# Reading a mixed surface: substitutions in a small helical binder

The target is UPF0102 protein EYC68_19600 from a Chloroflexota bacterium, and the binder is a 63-residue minibinder.

Target sequence: MATNTHARKNFGDSAERLAALHLEQNGYQILARNVRTRYGEIDLVAQDADGLAFVEVKARRTRNHGAPEEALTPRKQLKLVQLGDTFIAEHELFHDKAWRIDVVAIELDKTGKLIRVEIIKNAVQM

Starting binder sequence: NSEEENKEFEKEADELEEKIKESGTDDPELIKIISSLKQFIKEGVFTPRFIRKLIKMIKKMLQ

Folding the sequences together gives this model.
């Protein structure tokens, strides 16, 4: 099953690009992509009128499996907060910026066509 | 960022840093922004649009 590594990466890259385009259409500016920290990777760093957003992109195939957006587990929420804290600590330019965690949920059909994109603003309460 | 575009950003950041040295300023905001710009270019994950925005901001502050 390691032979699908390129297809899985291409799927994730496509979903991230769709998320970025959708965010831009909704008043966000994309500042950075795939930012690595020692605790993991931030999918997108963006900003809008309300401040800086660390964006987690969640992509699913078929409507049957992902009709409602699943809640982030407490462990995932803590991880995303840790990533945001680390980013702020490492990038002095942003240390005074209000920041939040947003989720972009993407649903694709079996052929890879976009069915739905949803921005869940302030997805982790801090 | 393409490899060529990153080289152009690095050259521009170096030139701006030199101009800041020549100006003799110790403006903490300007020093923070140029330092951040060089860091962001080196990291390579920031969009060209954002990098160009930072460059433009520094140039305005040097007028």

The site poses a mixed chemical problem. Greasy target side chains (Leu31, Ala32, Val35, Phe87, Leu93, Phe94) lie among polar and charged ones (Gln29, Glu90, His91, Glu92), and a strand at residues 29 to 35 offers backbone groups that want hydrogen-bond partners. A binder has to cover the grease without stranding the polar groups.

The starting design meets this surface with helix 2, a loop and helix 3. From helix 2, Phe40 covers the target's His91, Leu93 and Phe94, while Lys32, Ser36, Gln39 and Glu43 reach its 90 to 93 stretch. In the loop, Val45 and Thr47 pair with the target strand through their backbones, and Phe46 sits against the target's Ala32, Phe87 and His91. From helix 3, Phe50 and Leu54 add further nonpolar contact.

Every structure and every outcome below is a model's computed expectation, not a laboratory observation. Each variant is compared with the reference, the best design so far, which at first is the starting design.

## 1. Ser35Arg + Phe50Tyr

Position 35 is on helix 2 and position 50 on helix 3. What happens when a small polar residue becomes a long cationic one and a phenyl ring gains a hydroxyl?

Prediction: The variant outperforms the reference in silico and replaces it. Ser35 has no steady partner on the target, whereas Arg35 forms a salt bridge with the target's Glu92. Tyr50 keeps the contacts of Phe50, against the target's Leu31 and Phe94. The binder's unchanged Lys53 also gains a hydrogen bond to the target's Gln29. Pairing opposite charges at Glu92 probably helps, but the two substitutions arrive together and their shares cannot be separated.

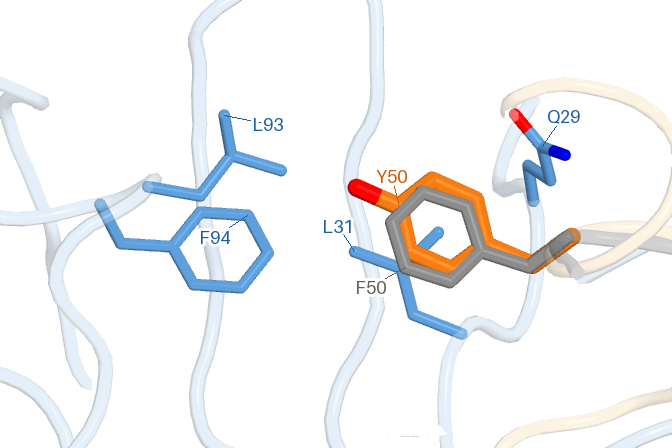
Close-up of Phe50Tyr, with the old side chain gray, the new one orange and the target's Gln29, Leu31, Leu93 and Phe94 blue. Only one of the repeated predictions is pictured each time, with dashes for its possible hydrogen bonds; the discussion ignores those that don't recur across predictions.

## 2. Gln39Thr

Gln39 lies in the middle of helix 2. Can a shorter polar side chain do its job?

Prediction: The substitution is predicted to be strongly damaging, and the reference stands. In the reference, the Gln39 side chain hydrogen-bonds to the backbone of the target's Glu90. For the Thr39 variant the model settles on no reliable placement, so its new contacts cannot be read. A likely reason is reach: threonine is polar too, but shorter.

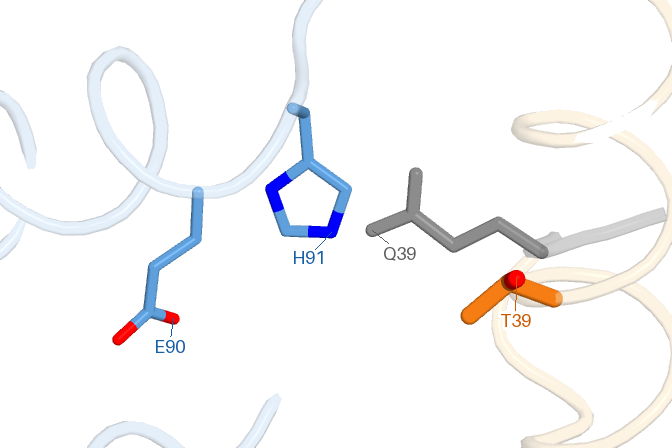
Close-up of Gln39Thr, the variant laid onto the earlier design's pose, with the target's Glu90 and His91.

## 3. Lys32Arg + Glu43Met

Both positions are on helix 2. One substitution keeps a positive charge; the other swaps a negative charge for a nonpolar chain. Does the pair help?

Prediction: Predicted affinity decreases sharply, and the reference is kept. Lys32 lies against the target's Glu92, and Glu43 hydrogen-bonds to the target's His91. The variant has no trustworthy modelled pose, so the fate of either contact is uncertain. Methionine is a poor stand-in for glutamate's hydrogen bond, which may contribute, but the pair does not show which substitution does the harm.

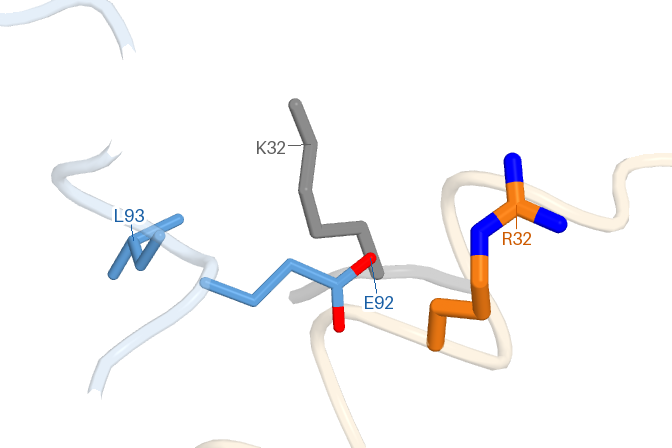
Close-up of Lys32Arg, the variant laid onto the earlier design's pose, with the target's Glu92 and Leu93.

## 4. Lys32Phe + Tyr50Leu

Here helix 2 gains an aromatic ring at position 32 while helix 3 loses one at position 50. Is that a fair trade?

Prediction: The variant underperforms in silico by a wide margin and is set aside. In the reference, Lys32 rests on the target's Glu92, and Tyr50 covers the target's Leu31 and Phe94. The model gives no dependable arrangement for the replacements. Phenylalanine cannot offer the positive charge that suits Glu92, a plausible part of the loss, though leucine at 50 may matter as much.

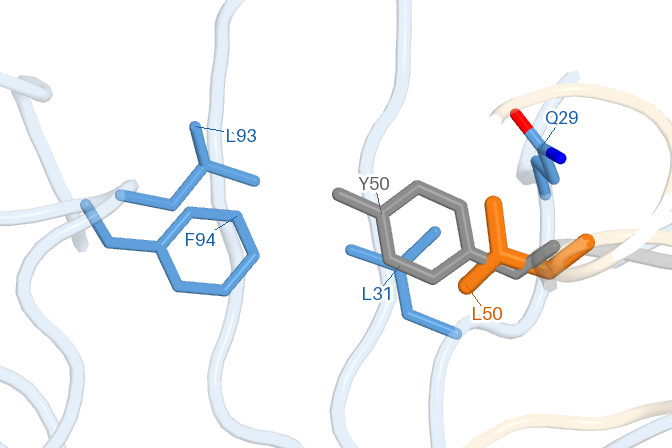
Close-up of Tyr50Leu, the variant laid onto the earlier design's pose, with the target's Gln29, Leu31, Leu93 and Phe94.

## 5. Asn6Gln + Ile33Leu

Position 6 is on helix 1 and position 33 on helix 2. Both substitutions are conservative: an amide chain lengthens, and one branched nonpolar residue replaces another. Do they matter?

Prediction: The predicted effect is positive, and this variant becomes the reference. Residue 6 has no steady target contact before or after. Ile33 only grazes the target's Leu93, while Leu33 packs firmly against it. That fuller nonpolar contact is the likelier source of the gain, although neither substitution is tested alone.

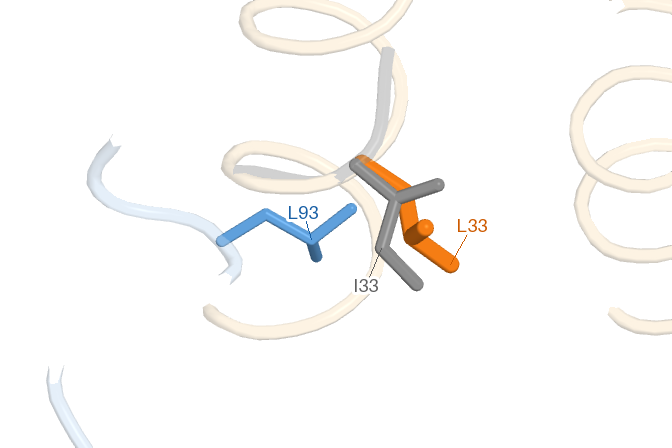
Close-up of Ile33Leu, with the target's Leu93.

## 6. Gln39Ala + Thr47Tyr

Helix 2 loses an amide at position 39, and the loop takes a large aromatic ring at position 47. How does the interface respond?

Prediction: The pair is expected to reduce affinity greatly, so the reference does not change. Gln39 had bonded to the backbone of the target's Glu90; Ala39 has no steady contact. Thr47 had bonded to the target's Ile30 and Leu31 and packed on Ile30. Tyr47 instead hydrogen-bonds to the target's Arg38 and lies against Tyr39, Asp85 and Thr86, because the whole binder is modelled in a different pose. Tyrosine may simply be too bulky for threonine's place, but the alanine changes at the same time.

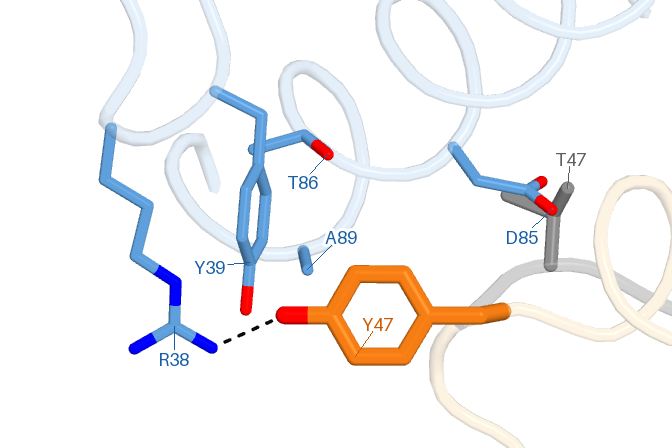
Close-up of Thr47Tyr, the old binder laid onto the new pose, with the target's Arg38, Tyr39, Asp85, Thr86 and Ala89.

## 7. Glu43Lys + Tyr50Ser

On helix 2 a negative charge becomes positive, and on helix 3 a large ring becomes a small hydroxyl. What should follow?

Prediction: The variant is predicted to be severely damaging, and the reference remains in place. Glu43 both hydrogen-bonds to and packs on the target's His91, and Tyr50 covers the target's Leu31 and Phe94. No replacement contact can be assigned with confidence. Serine is too small to cover what tyrosine covers, a probable but unisolated cause.

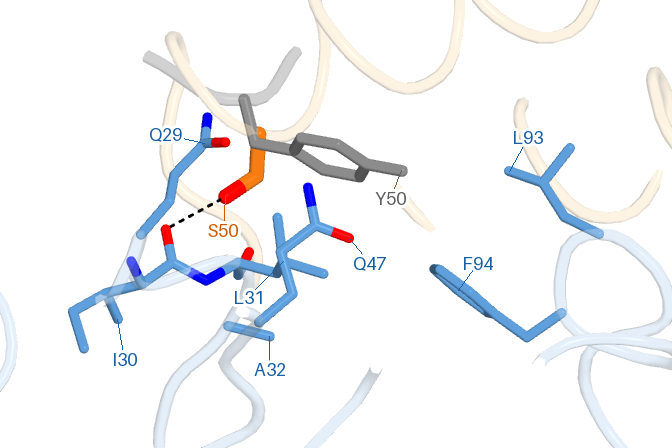
Close-up of Tyr50Ser, with the target's Gln29, Ile30, Leu31, Ala32, Gln47, Leu93 and Phe94.

## 8. Lys53Asp

Position 53 is on helix 3. What if its long positive side chain becomes a short negative one?

Prediction: The substitution is predicted to be advantageous, and the variant is the new reference. Lys53 hydrogen-bonds to the target's Gln29, and so does Asp53. Gln29 is neutral and can pair with either charge, which may explain why the bond survives. The binder's Thr47 also regains packing on the target's Leu31. These modest differences do not fully explain the improvement.

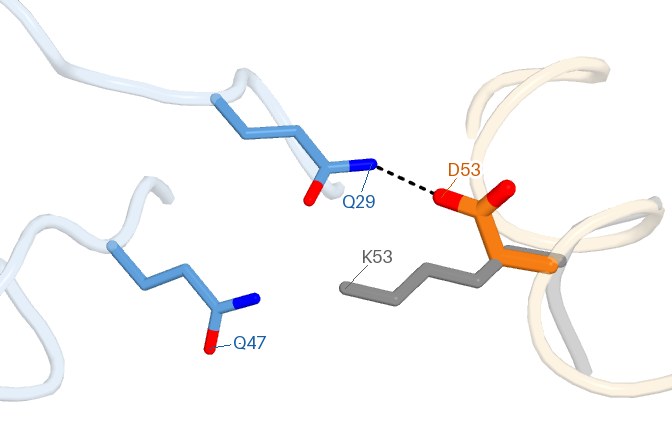
Close-up of Lys53Asp, with the target's Gln29 and Gln47.

## 9. Phe40Trp + Phe46Ile

One aromatic residue on helix 2 grows, while another in the loop gives way to a branched aliphatic one. Does the nonpolar surface still fit?

Prediction: The predicted effect is strongly negative, and the reference holds. Phe40 packs on the target's His91, Leu93 and Phe94; Phe46 packs on its Ala32, Phe87 and His91. The variant's pose is too uncertain to show what takes over. Changing the size of both side chains plausibly upsets the fit, but their effects cannot be told apart here.

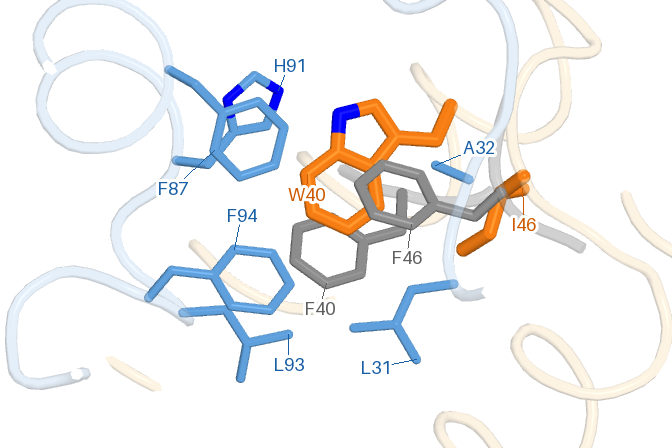
Close-up of Phe40Trp and Phe46Ile, with the target's Leu31, Ala32, Phe87, His91, Leu93 and Phe94.

## 10. Tyr50Thr + Leu54Trp

Both positions are on helix 3. Can a large ring at 54 make up for losing one at 50?

Prediction: It is not expected to: predicted affinity falls far below that of the reference, which is retained. Thr50 hydrogen-bonds to the backbone of the target's Leu31 and still packs on that residue, but gives up the target's Phe94. Trp54 now packs on Leu93 and Phe94, where Leu54 only brushed Leu93. The binder's Phe46 also reaches Phe94, while Thr47 loses its packing on Leu31. Covering Phe94 from elsewhere seems no substitute for the ring at 50, though the tryptophan could itself be harmful.

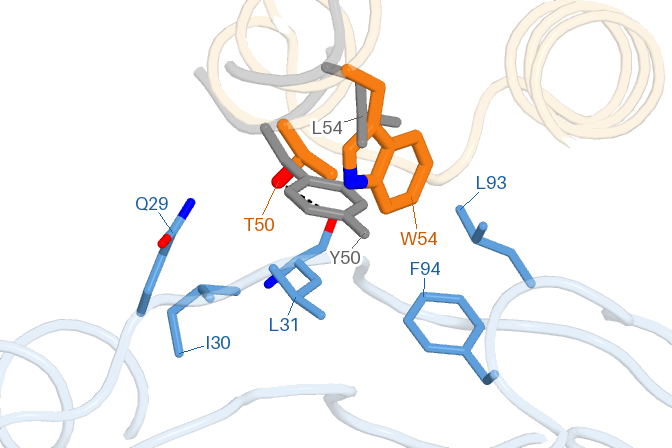
Close-up of Tyr50Thr and Leu54Trp, with the target's Gln29, Ile30, Leu31, Leu93 and Phe94.

## 11. Lys42Arg + Val45Asn

Position 42 is on helix 2, and position 45 is in the loop beside the target strand. Does a polar side chain belong there?

Prediction: The pair is predicted to be tolerated, with affinity about unchanged, so the reference is not replaced. Residue 42 has no steady target contact in either form. Asn45 keeps the backbone pairing with the target's Arg33 and the packing on Val35, and its side chain adds a hydrogen bond to the backbone of Asn34. Thr47 loses its packing on Leu31. The new bond may offset that loss.

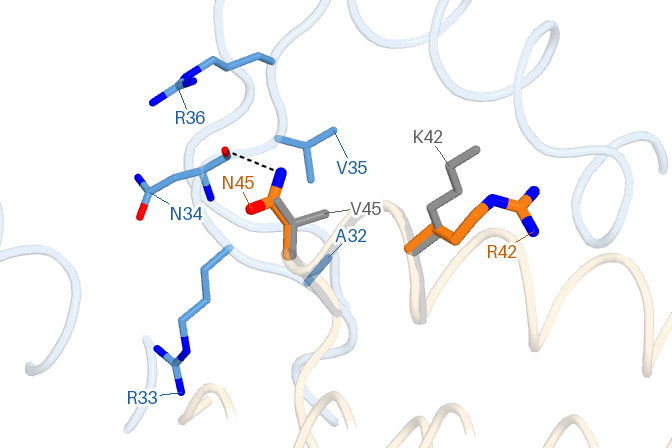
Close-up of Val45Asn and Lys42Arg, with the target's Ala32, Arg33, Asn34, Val35 and Arg36.

## 12. Tyr50His

This substitution on helix 3 stands alone. Is any aromatic ring enough at position 50?

Prediction: Apparently not: the variant underperforms badly in silico, and the reference stays. Tyr50 packs on the target's Leu31 and Phe94, but His50 touches only Leu31. The binder's Leu33 also loses its packing on Leu93. Histidine's smaller, more polar ring is probably a weaker match for this nonpolar patch.

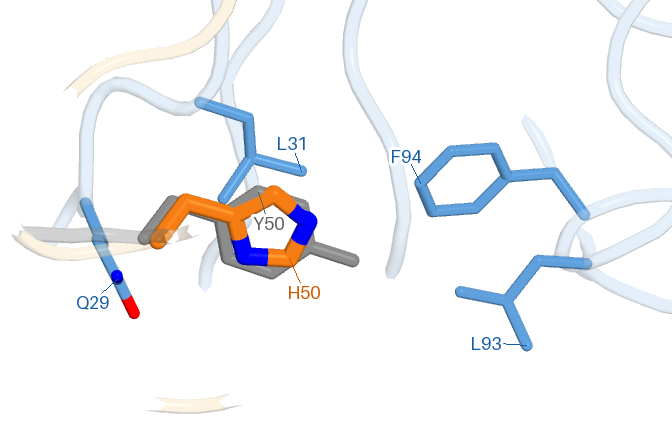
Close-up of Tyr50His, with the target's Gln29, Leu31, Leu93 and Phe94.

## 13. Arg49Pro

Position 49 is near the start of helix 3. What does it cost to replace a long charged chain with proline?

Prediction: Very little; the substitution is predicted to be neutral, and the reference carries on. Arg49 makes only marginal contact with the target's Gln29, and Pro49 makes no steady contact. With so little interaction to lose, a flat result is reasonable.

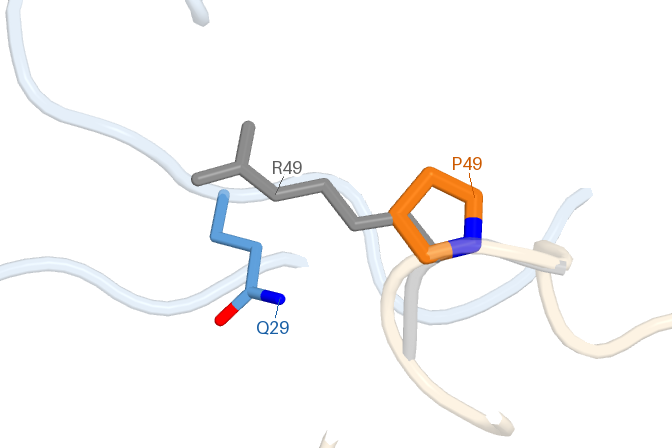
Close-up of Arg49Pro, with the target's Gln29.

## 14. Phe46Leu

Phe46 is in the loop. Can a smaller nonpolar side chain fill its role?

Prediction: The substitution is expected to reduce affinity greatly, and the reference is unchanged. Phe46 packs on the target's Ala32, Phe87 and His91, whereas Leu46 only skims Leu31 and Ala32. Other contacts go too: Arg35 with Glu92, Ser36 with Leu93, and Gln39 with the Glu90 backbone. Binder Glu29 now lies near the target's Glu92, an unfavorable pairing of like charges. New packing by Arg49 on Gln29 and Leu54 on Leu93 does not compensate. Leucine probably lacks the size and aromatic surface needed here.

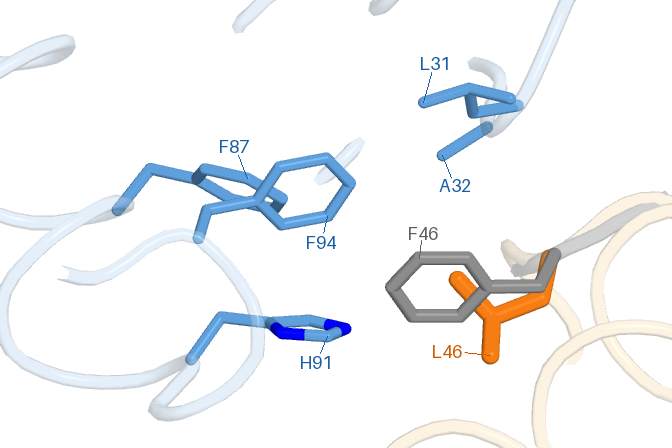
Close-up of Phe46Leu, with the target's Leu31, Ala32, Phe87, His91 and Phe94.

## 15. Arg35Leu + Asp53Asn

A positive charge leaves helix 2, and a negative one leaves helix 3. Can the interface spare them?

Prediction: The variant is predicted to be plainly worse, though not drastically so, and the reference is kept. Arg35's salt bridge with the target's Glu92 disappears, and Leu35 finds no steady contact. Asp53's hydrogen bond to the target's Gln29 fades to a marginal touch from Asn53. Loss of the charge pairing is a sensible explanation, but the second substitution may share the blame.

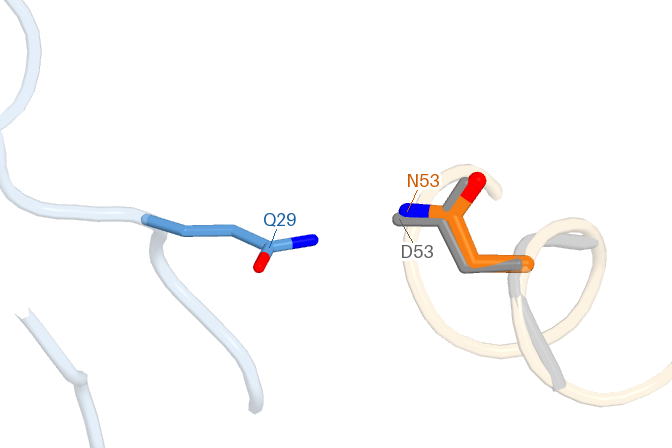
Close-up of Asp53Asn, with the target's Gln29.

## 16. Glu43Ser + Phe46Ile

The helix 2 residue becomes small and neutral, and the loop ring becomes aliphatic. What is the likely effect?

Prediction: Predicted affinity decreases severely, and the reference is not displaced. Glu43's hydrogen bond and packing at the target's His91 vanish, with no steady contact from Ser43. Ile46 only skims Leu31 and Ala32, giving up Phe87 and His91. The binder's Leu33 also loses Leu93. Isoleucine likely covers too little of the surface, but the serine prevents a clean assignment.

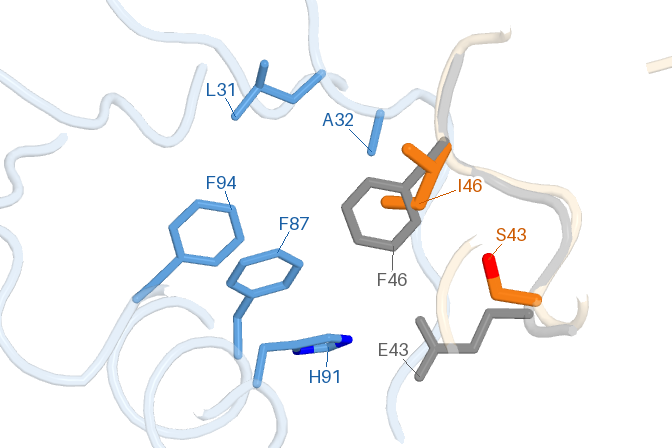
Close-up of Phe46Ile and Glu43Ser, with the target's Leu31, Ala32, Phe87, His91 and Phe94.

## The best design and what this target wants

The overall best is the variant from section 8. It carries Asn6Gln, Ile33Leu, Ser35Arg, Phe50Tyr and Lys53Asp, and is predicted to bind far better than the starting design.

Final binder sequence: NSEEEQKEFEKEADELEEKIKESGTDDPELIKLIRSLKQFIKEGVFTPRYIRDLIKMIKKMLQ

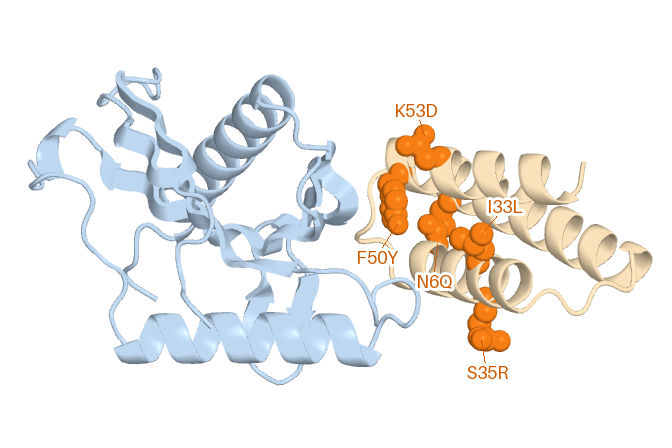
The whole final complex, with the target pale blue, the binder pale orange and the side chains that differ from the start shown as orange spheres.

The predictions favor large aromatic residues at the nonpolar core. Position 46 calls for phenylalanine: leucine alone is strongly damaging, and isoleucine fares badly in both pairs that contain it. Position 50 accepts phenylalanine or tyrosine; histidine alone is damaging, and leucine, serine and threonine all appear in poor pairs. Phe40 is best kept, although tryptophan there is tried only alongside a change at 46.

Polar positions need matching partners. Gln39 should stay, since threonine alone is costly and alanine appears in another poor pair. Glu43 suits His91, and Lys32 suits Glu92, but their replacements are tested only in combination. Arg35 offers a favorable charge for Glu92, again with its separate effect unproven. At 53, aspartate is favored over lysine; asparagine is less promising, with the doubt that Arg35 is lost in the same variant.

Leucine at 33 is a reasonable choice against Leu93. In the loop, the backbone pairing of residues 45 and 47 with the target strand is worth preserving. Position 45 seems to tolerate asparagine, while a bulky tyrosine at 47 is a risk. Position 49 has room to vary. Above all, the predictions warn against shrinking the aromatic core or giving up the polar contacts around it.